# Designing a minibinder against CbiX

The target is the cobalamin biosynthesis protein CbiX.

Target sequence: MGWWRDLTSTGRSGLADHREREPRKRREPHFTRYIGHMRAILLVDHGSVRPEANHMLDCVANLLQEMVGPAVLVRAAHMELAEPLIPEGVEACVEAGATELVVFPYMLSPGKHSTRDIPRIVAEATRGHPELRVRVTPAFGVHAKLAEVIAERAGVEVTSGVAECTRCWNPDGSIGACGDACCARAAAATAAERSAARA

Starting minibinder: GPPPSDELMDEIRAIILDYNRATGSKVRLLYNAAKNTVNIIFPSPKGLDVEELPVDDYTEDELLDAVEEVLAAAARRR

Backbone model:
């Protein structure tokens, strides 16, 4: 029970209640199933004045819908310039029965749109649905499956699986801990090559 | 860092839903996976009032405490 109820009806009594957390009834590792749960995926691009570009997102959504089957709803929306906009896309998912909304920024690289703007627009668009479970994924970024598409289209055979060095990327576009290690090795190798050349 | 587990997110959601039920508020929860932040969104007439909680800054218990403290602070401002 949230202790703030006392704050709103009887004044502030809640600070002592923080100590009650230790006996808090934490969920057991056991799973409680959610009856009637439906996930929707909302693909979001920037939108374009060119209808052809907007239609491509619809095609991707239709393809993904076929791949995931009917238990997951897949829809497309745009940040601006074309309908449906994100609010209309959100409403369409909710009207279809979604209880969980996963928004995927359909953008190659992380940037302000995928890491800030889309989450803010989604937060506003879900104003009327406080019980809706909402998350926003990273954009495409660096991913082995994208590298496989590139190899296939280039006519080049992939000769090894995903190496442990694939972690030189972060979903927000920053260099992560693994990325720092990879960058440090690359910088050291470059420095050694320069030193050897002077010898 | 790792994302919050589904179980942790369910606990956070339950805290927020209980707060909403008790206060009549429409506080919302959004997880931003790109930044690994749990975003608590308060109603605002002219936009969004968002408290971003970086998951990497907390243990699970500390994150639950932070959520409760953010809600408690909002309740005190009512």
């Amino acid at each position: 029970m949230g202790w703030w109820r006392d704050l709103t009806s009887t004044g502030r009594s809640g600070l002592a209640d923080h100590r009650e957390r230790e006996p808090r009834k934490r969920r057991e590792p056991h799973f409680t199933r959610y009856i009637g749960h439906m996930r929707a995926i909302l693909l979001v691009d920037h939108g374009s004045v060119r209808p052809e570009a907007n239609h491509m997102l619809d095609c991707v959504a239709n393809l993904l819908q076929e791949m995931v089957g009917p238990a997951v709803l897949v829809r497309a929306a745009h940040m601006e310039l074309a309908e449906p906009l994100i609010p209309e896309g959100v409403e369409a998912c909710v009207e279809a029965g979604a209880t969980e909304l996963v928004v995927f920024p359909y953008m190659l690289s992380p940037g302000k749109h995928s890491t800030r703007d889309i989450p803010r627009i989604v937060a506003e668009a879900t104003r009327g649905h406080p019980e809706l479970r909402v998350r926003v994924t990273p954009a495409f970024g660096v991913h082995a499956k994208l590298a496989e598409v590139i190899a296939e289209r280039a006519g080049v055979e992939v000769t090894s699986g995903v190496a442990e060095c694939t972690r030189c990327w972060n979903p927000d576009g920053s260099i992560g801990a693994c990325g720092d290690a990879c960058c440090a090795r690359a910088a050291a190798a470059t420095a050694a090559e320069r030193s050897a050349a002077r010898a | 860092g790792p994302p919050p587990s589904d179980e942790l997110m369910d606990e956070i959601r339950a805290i927020i839903l209980d707060y909403n039920r008790a206060t009549g508020s429409k506080v919302r929860l959004l997880y931003n996976a790109a930044k690994n932040t749990v975003n608590i969104i308060f109603p605002s007439p002219k936009g969004l009032d968002v408290e971003e909680l970086p998951v990497d800054d907390y243990t699970e218990d500390e994150l639950l405490d932070a959520v409760e403290e953010v809600l408690a602070a909002a309740a005190r401002r009512r």

All structures and changes in binding described here are computed predictions, and none has been confirmed by measurement.

## The binder's first helix and strands

What happens with Y19->W + R28->V? Binder Y19 rests against target W4, while binder R28 hydrogen-bonds to the backbone of target A123 and lies along T126, R127 and P130.

Predicted affinity falls, and the starting design remains the running best. The candidate cannot be placed reliably on the target. Valine cannot make arginine's side-chain hydrogen bond, and tryptophan needs more room than tyrosine, so either substitution could be responsible.

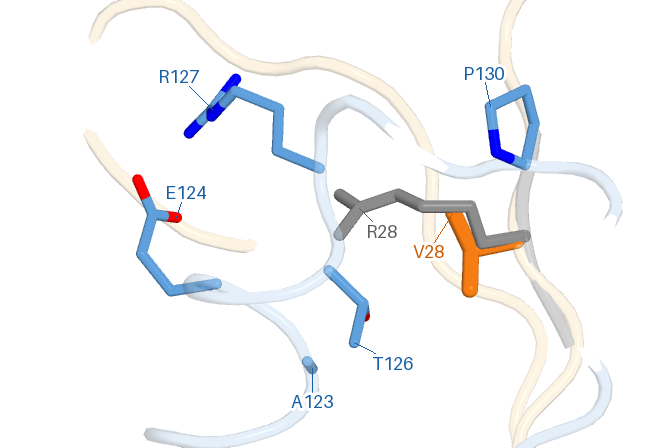
R28->V laid onto the earlier pose near target A123, T126, R127 and P130, with the old side chain gray, the new one orange and target residues blue. These views use one predicted model apiece and draw its polar contacts as dashes; the text counts only contacts that most of the models share.

What does R13->L do, given that this first-helix arginine lies against another positive side chain, target R133?

It is expected to enhance affinity, and L13 is carried forward. Leucine still touches target R133, which also gains a salt bridge with binder D6 and a contact with M9, although contacts with target T126 and T115 are lost. Leucine probably preserves the packing while removing the repulsion.

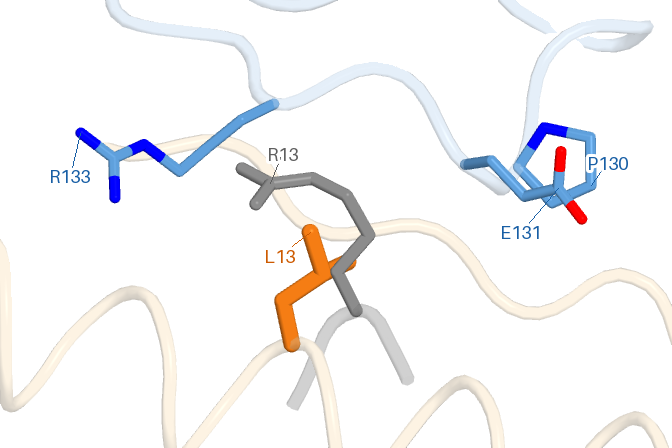
R13->L beside target P130, E131 and R133.

How does L29->A + Y31->W fare in the first strand? Binder L29 only grazes target L132 and V134. Binder Y31 pairs its backbone with target V134 and V136 and leans on R135.

Predicted affinity falls sharply, and the pair is dropped. No dependable bound arrangement emerges. Shrinking one side chain and enlarging another may unsettle the pairing strand, but their effects cannot be separated.

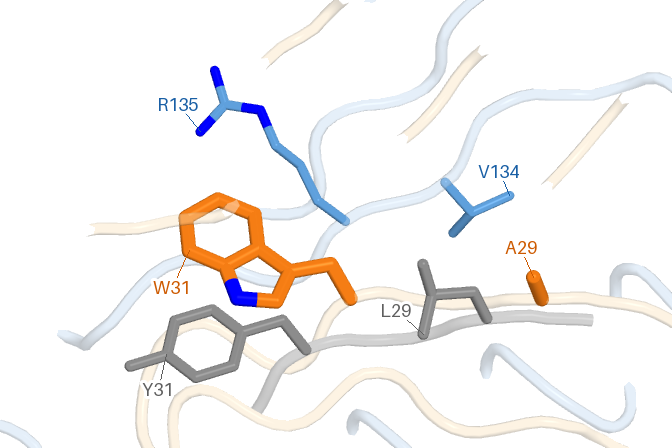
L29->A + Y31->W with target V134 and R135.

What about L29->R alone, at that same position skimming target L132 and V134?

This is expected to reduce affinity greatly, so L29 stays. Again the binder's placement is uncertain. Such light contacts hardly explain the loss, which suggests that leucine supports the binder's own fold or occupies a spot that tolerates charge poorly.

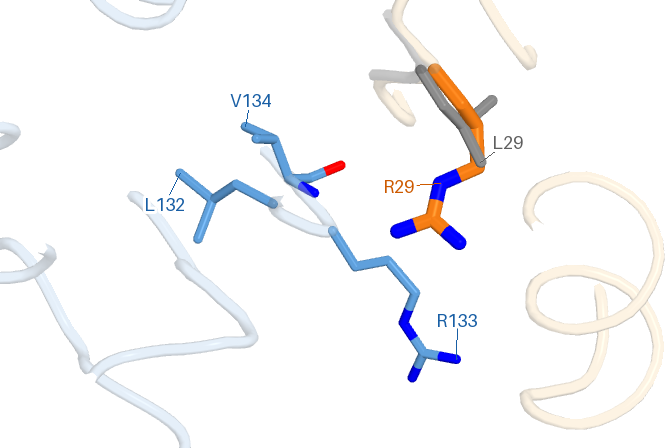
L29->R laid onto the earlier pose near target L132, R133 and V134.

Does I41->L matter, where the binder's second strand meets target A123?

Predicted affinity falls, and I41 is retained. Leucine still touches A123, and binder R28 even regains target T126, so the contacts do not explain the result. One possibility is that isoleucine, branched close to the backbone, suits a strand better.

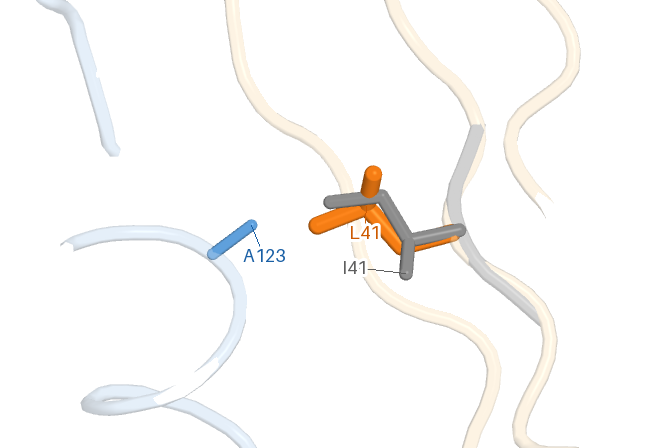
I41->L near target A123, with the old binder laid onto the new pose.

## The loop after the first strand and the two helices

What follows from R21->E + A33->E? Binder R21, in the first helix, has no lasting contact with the target. Binder A33, in a loop, shares a backbone hydrogen bond with target V136 and touches T137 and P138.

Predicted affinity rises, and both substitutions join the running best. E33 keeps alanine's contacts and adds a salt bridge to target R135. E21 finds no steady partner, and binder A22 loses touch with target W4. The new charge pair is a plausible cause, though neither substitution is tested alone.

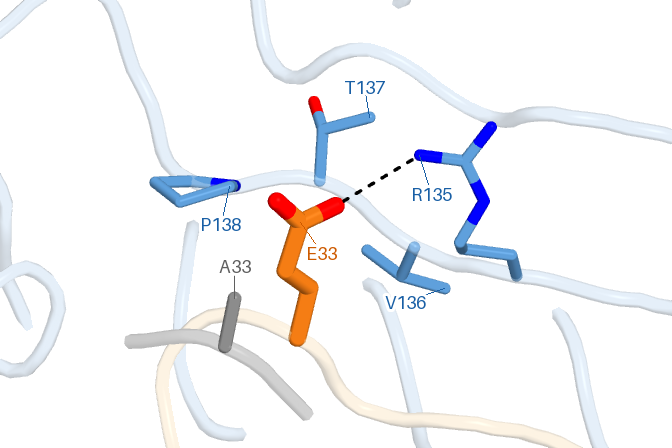
A33->E alongside target R135, V136, T137 and P138.

What comes of A75->L, at a second-helix position with no regular partner on the target?

Expected affinity is about the same, and A75 stays. Leucine makes no lasting contact either, so its extra hydrophobic surface apparently goes unused.

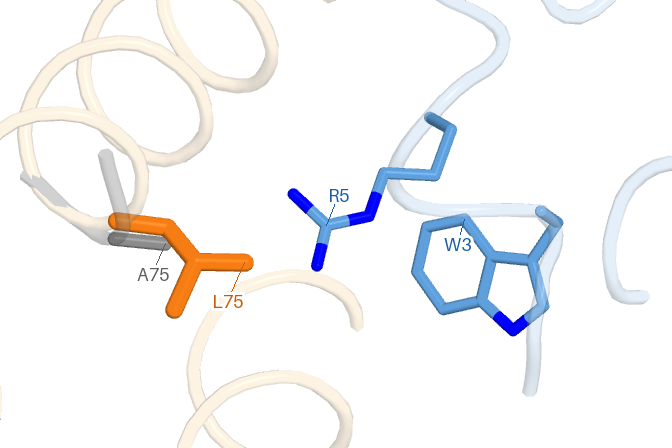
A75->L with target W3 and R5.

How does the binder respond to D65->F, which replaces a second-helix aspartate salt-bridged to target R24?

Predicted affinity holds level, leaving the running best unchanged. Phenylalanine settles on no target residue, and binder L64 also loses R24. This salt bridge may be worth little, as is common for charge pairs exposed to water.

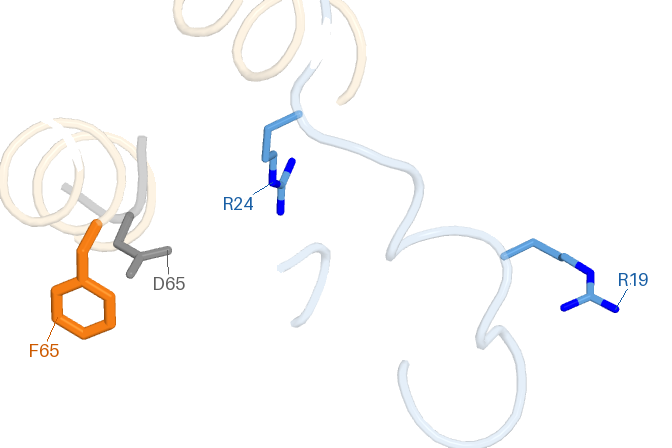
D65->F with target R19 and R24.

And E60->Q, which neutralizes a second-helix residue that does not consistently reach the target?

Little change in affinity is predicted, so E60 remains. Glutamine is similarly unengaged, suggesting that this charge matters little to the interface.

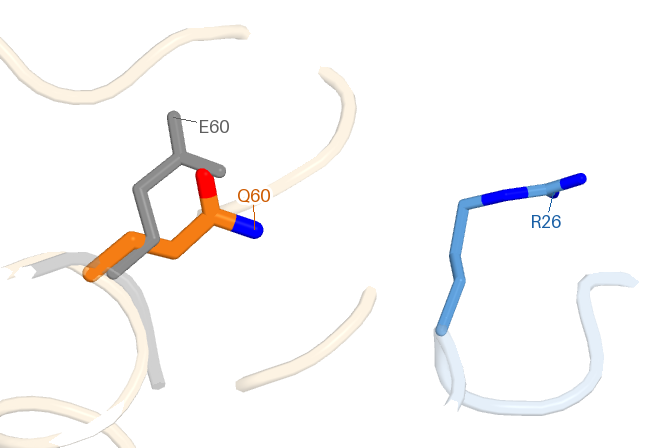
E60->Q with target R26.

What is the effect of A72->L, where the second helix just brushes target W3 and W4?

Modelled affinity hardly moves, and the candidate is set aside. Leucine makes no steady contact with the target. Nearby aromatic residues, it seems, do not necessarily offer a pocket to fill.

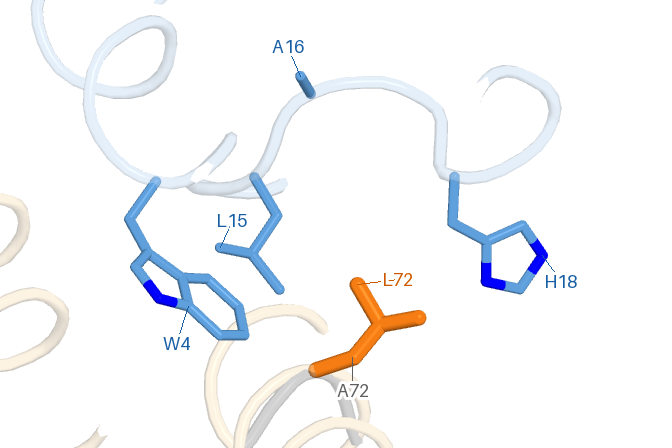
A72->L with target W4, L15, A16 and H18, the old binder laid onto the new pose.

Where does E33->Y + E68->K lead? Binder E33 forms a salt bridge with target R135 and contacts V136, T137 and P138, while binder E68, in the second helix, pairs with target R24.

Predicted affinity falls steeply, and both glutamates stay. Y33 keeps the backbone bond and packing but not the salt bridge, and K68 merely grazes target H18. The binder shifts, and its D6 loses interactions with target R39 and R133. Removing two acids that face arginines probably contributes, though the share of each is unknown.

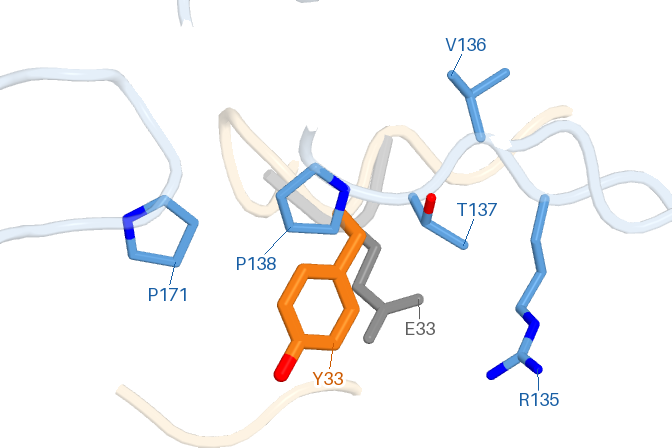
E33->Y beside target R135, V136, T137, P138 and P171.

Does D61->E make a difference, lengthening a second-helix acid that only just reaches target R24?

Affinity is predicted to stay much the same, and D61 is kept. Glutamate does form a salt bridge with R24, and binder D18 gains one with target R27. Extra charge pairs with this target loop appear to bring little.

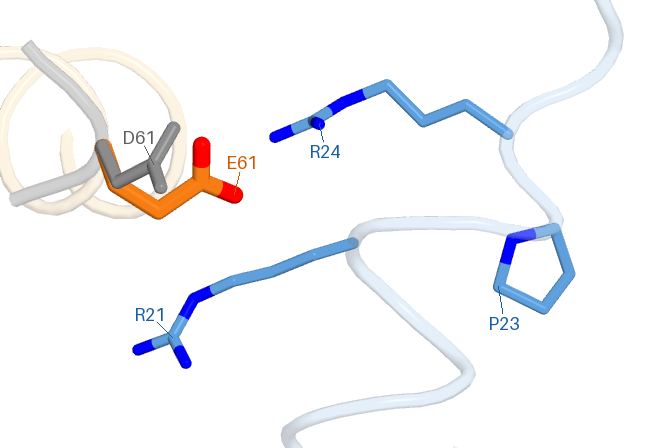
D61->E near target R21, P23 and R24.

What does A22->N bring to the first helix, where alanine lightly touches target W4 and T8?

Computed affinity is essentially unchanged, so A22 stays. Asparagine has no stable partner, and the binder shifts, losing the contacts of I15 and Y19 with target W4 and of D18 with target R5. That tolerance suggests the target's N-terminal helix is a secondary part of the site.

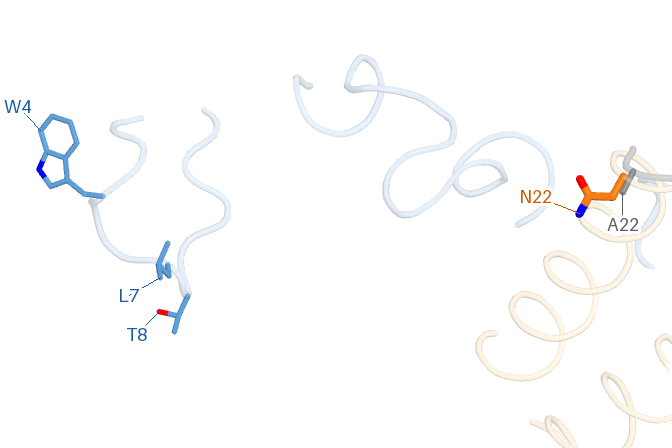
A22->N with target W4, L7 and T8.

## Around target R127 and R24

How does K26->E play out, reversing the charge of a binder loop residue in faint contact with target R127?

The substitution is expected to enhance affinity and enters the running best. E26 hydrogen-bonds to the backbone of target G128 and rests on P130. Binder R28 gains packing and a hydrogen bond with target T126, and binder E68 reaches target W3, while binder D18 loses its salt bridge to target R5. Removing a positive charge near R127 may let this region seat more closely.

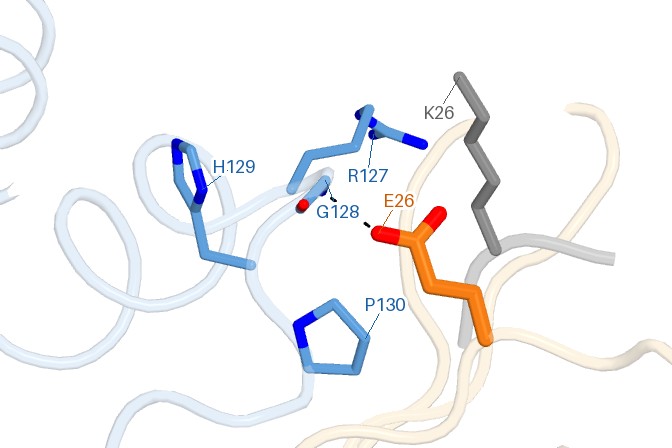
K26->E beside target R127, G128, H129 and P130.

What results from R28->A? This first-strand arginine now hydrogen-bonds to target T126 and the backbone of A123, and stretches across T126, R127 and P130.

A large fall in affinity is predicted, and R28 is retained. Alanine makes neither hydrogen bond and only skims those residues. The binder shifts, losing the bond from its E26 to target G128 and the salt bridge from its E11 to target R26. Arginine's reach and hydrogen-bond donors probably anchor this side of the interface.

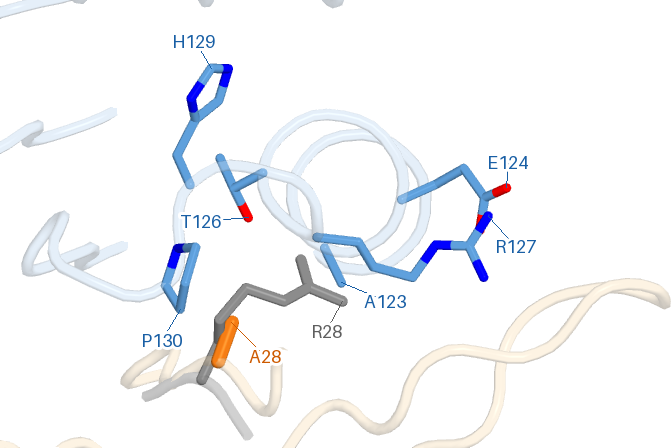
R28->A with target A123, T126, R127 and P130.

What happens with D65->Q, which puts a neutral amide in place of the binder acid paired with target R24?

No appreciable change in affinity is expected, and D65 remains. Glutamine has no steady contact, and binder L64 and E68 both lose R24. As with phenylalanine here, the R24 contacts appear dispensable.

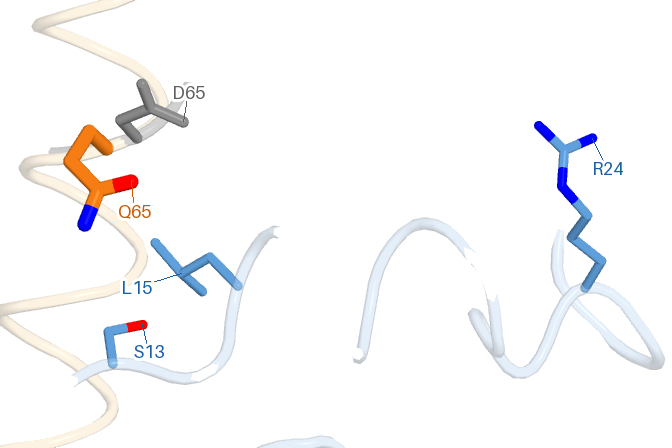
D65->Q with target S13, L15 and R24.

How does R28->Q + E33->A compare? Binder R28 bonds to target A123 and T126 and touches R127 and P130. Binder E33 pairs with target R135 and contacts V136 through P138.

Predicted affinity falls, so neither substitution is kept. Q28 still hydrogen-bonds to target A123 and T126 and touches R127, but misses P130. A33 loses the salt bridge while keeping the other contacts, and binder E26 lets go of target G128 and P130. Glutamine's shorter reach, the missing charge pair or both could account for the loss.

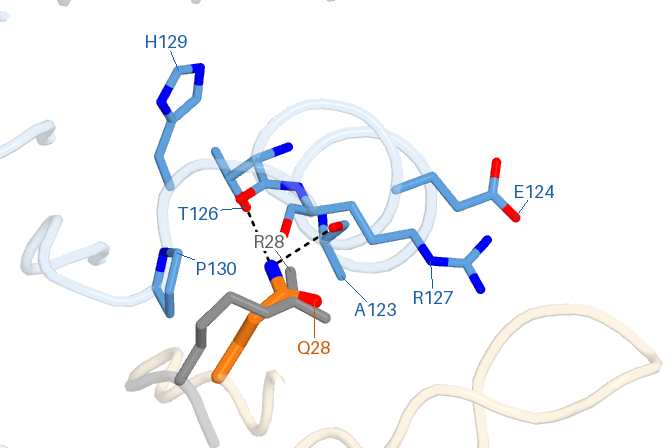
R28->Q with target A123, T126, R127 and P130.

## The whole interface

The best design overall carries R13->L + R21->E + K26->E + A33->E. Its interface is modelled with confidence, and its predicted affinity is far above that of the start.

Final sequence: GPPPSDELMDEILAIILDYNEATGSEVRLLYNEAKNTVNIIFPSPKGLDVEELPVDDYTEDELLDAVEEVLAAAARRR

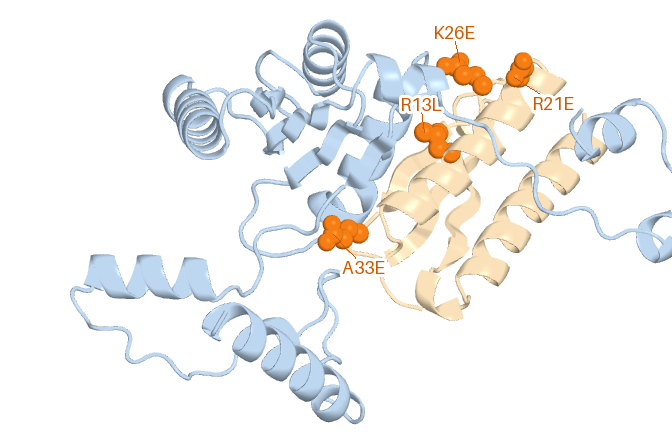
The final complex, with the target pale blue, the binder pale orange and the side chains that differ from the start as orange spheres.

The predictions favor a binder built around backbone pairing of positions 31 and 33 with target V134 and V136, with hydrophobic binder L30 lying against target P119, V122, A123, V134 and V136. Position 28 needs a long hydrogen-bonding side chain, with arginine the best of those tried. Leucine is preferred at binder position 29 and isoleucine at 41, despite their modest contacts.

Around this core, the predictions favor side chains compatible with the target's arginines: nonpolar L13 against target R133, acidic E26 near target R127 and G128, and probably acidic E33 opposite target R135, although its gain comes together with E21. They disfavor positive charge at binder positions 13, 26 and 29, a small residue at 28, and replacing the acids at 33 and 68 with tyrosine and lysine together. Added hydrophobic bulk on the second helix, or another salt bridge to target R24, brings no predicted benefit.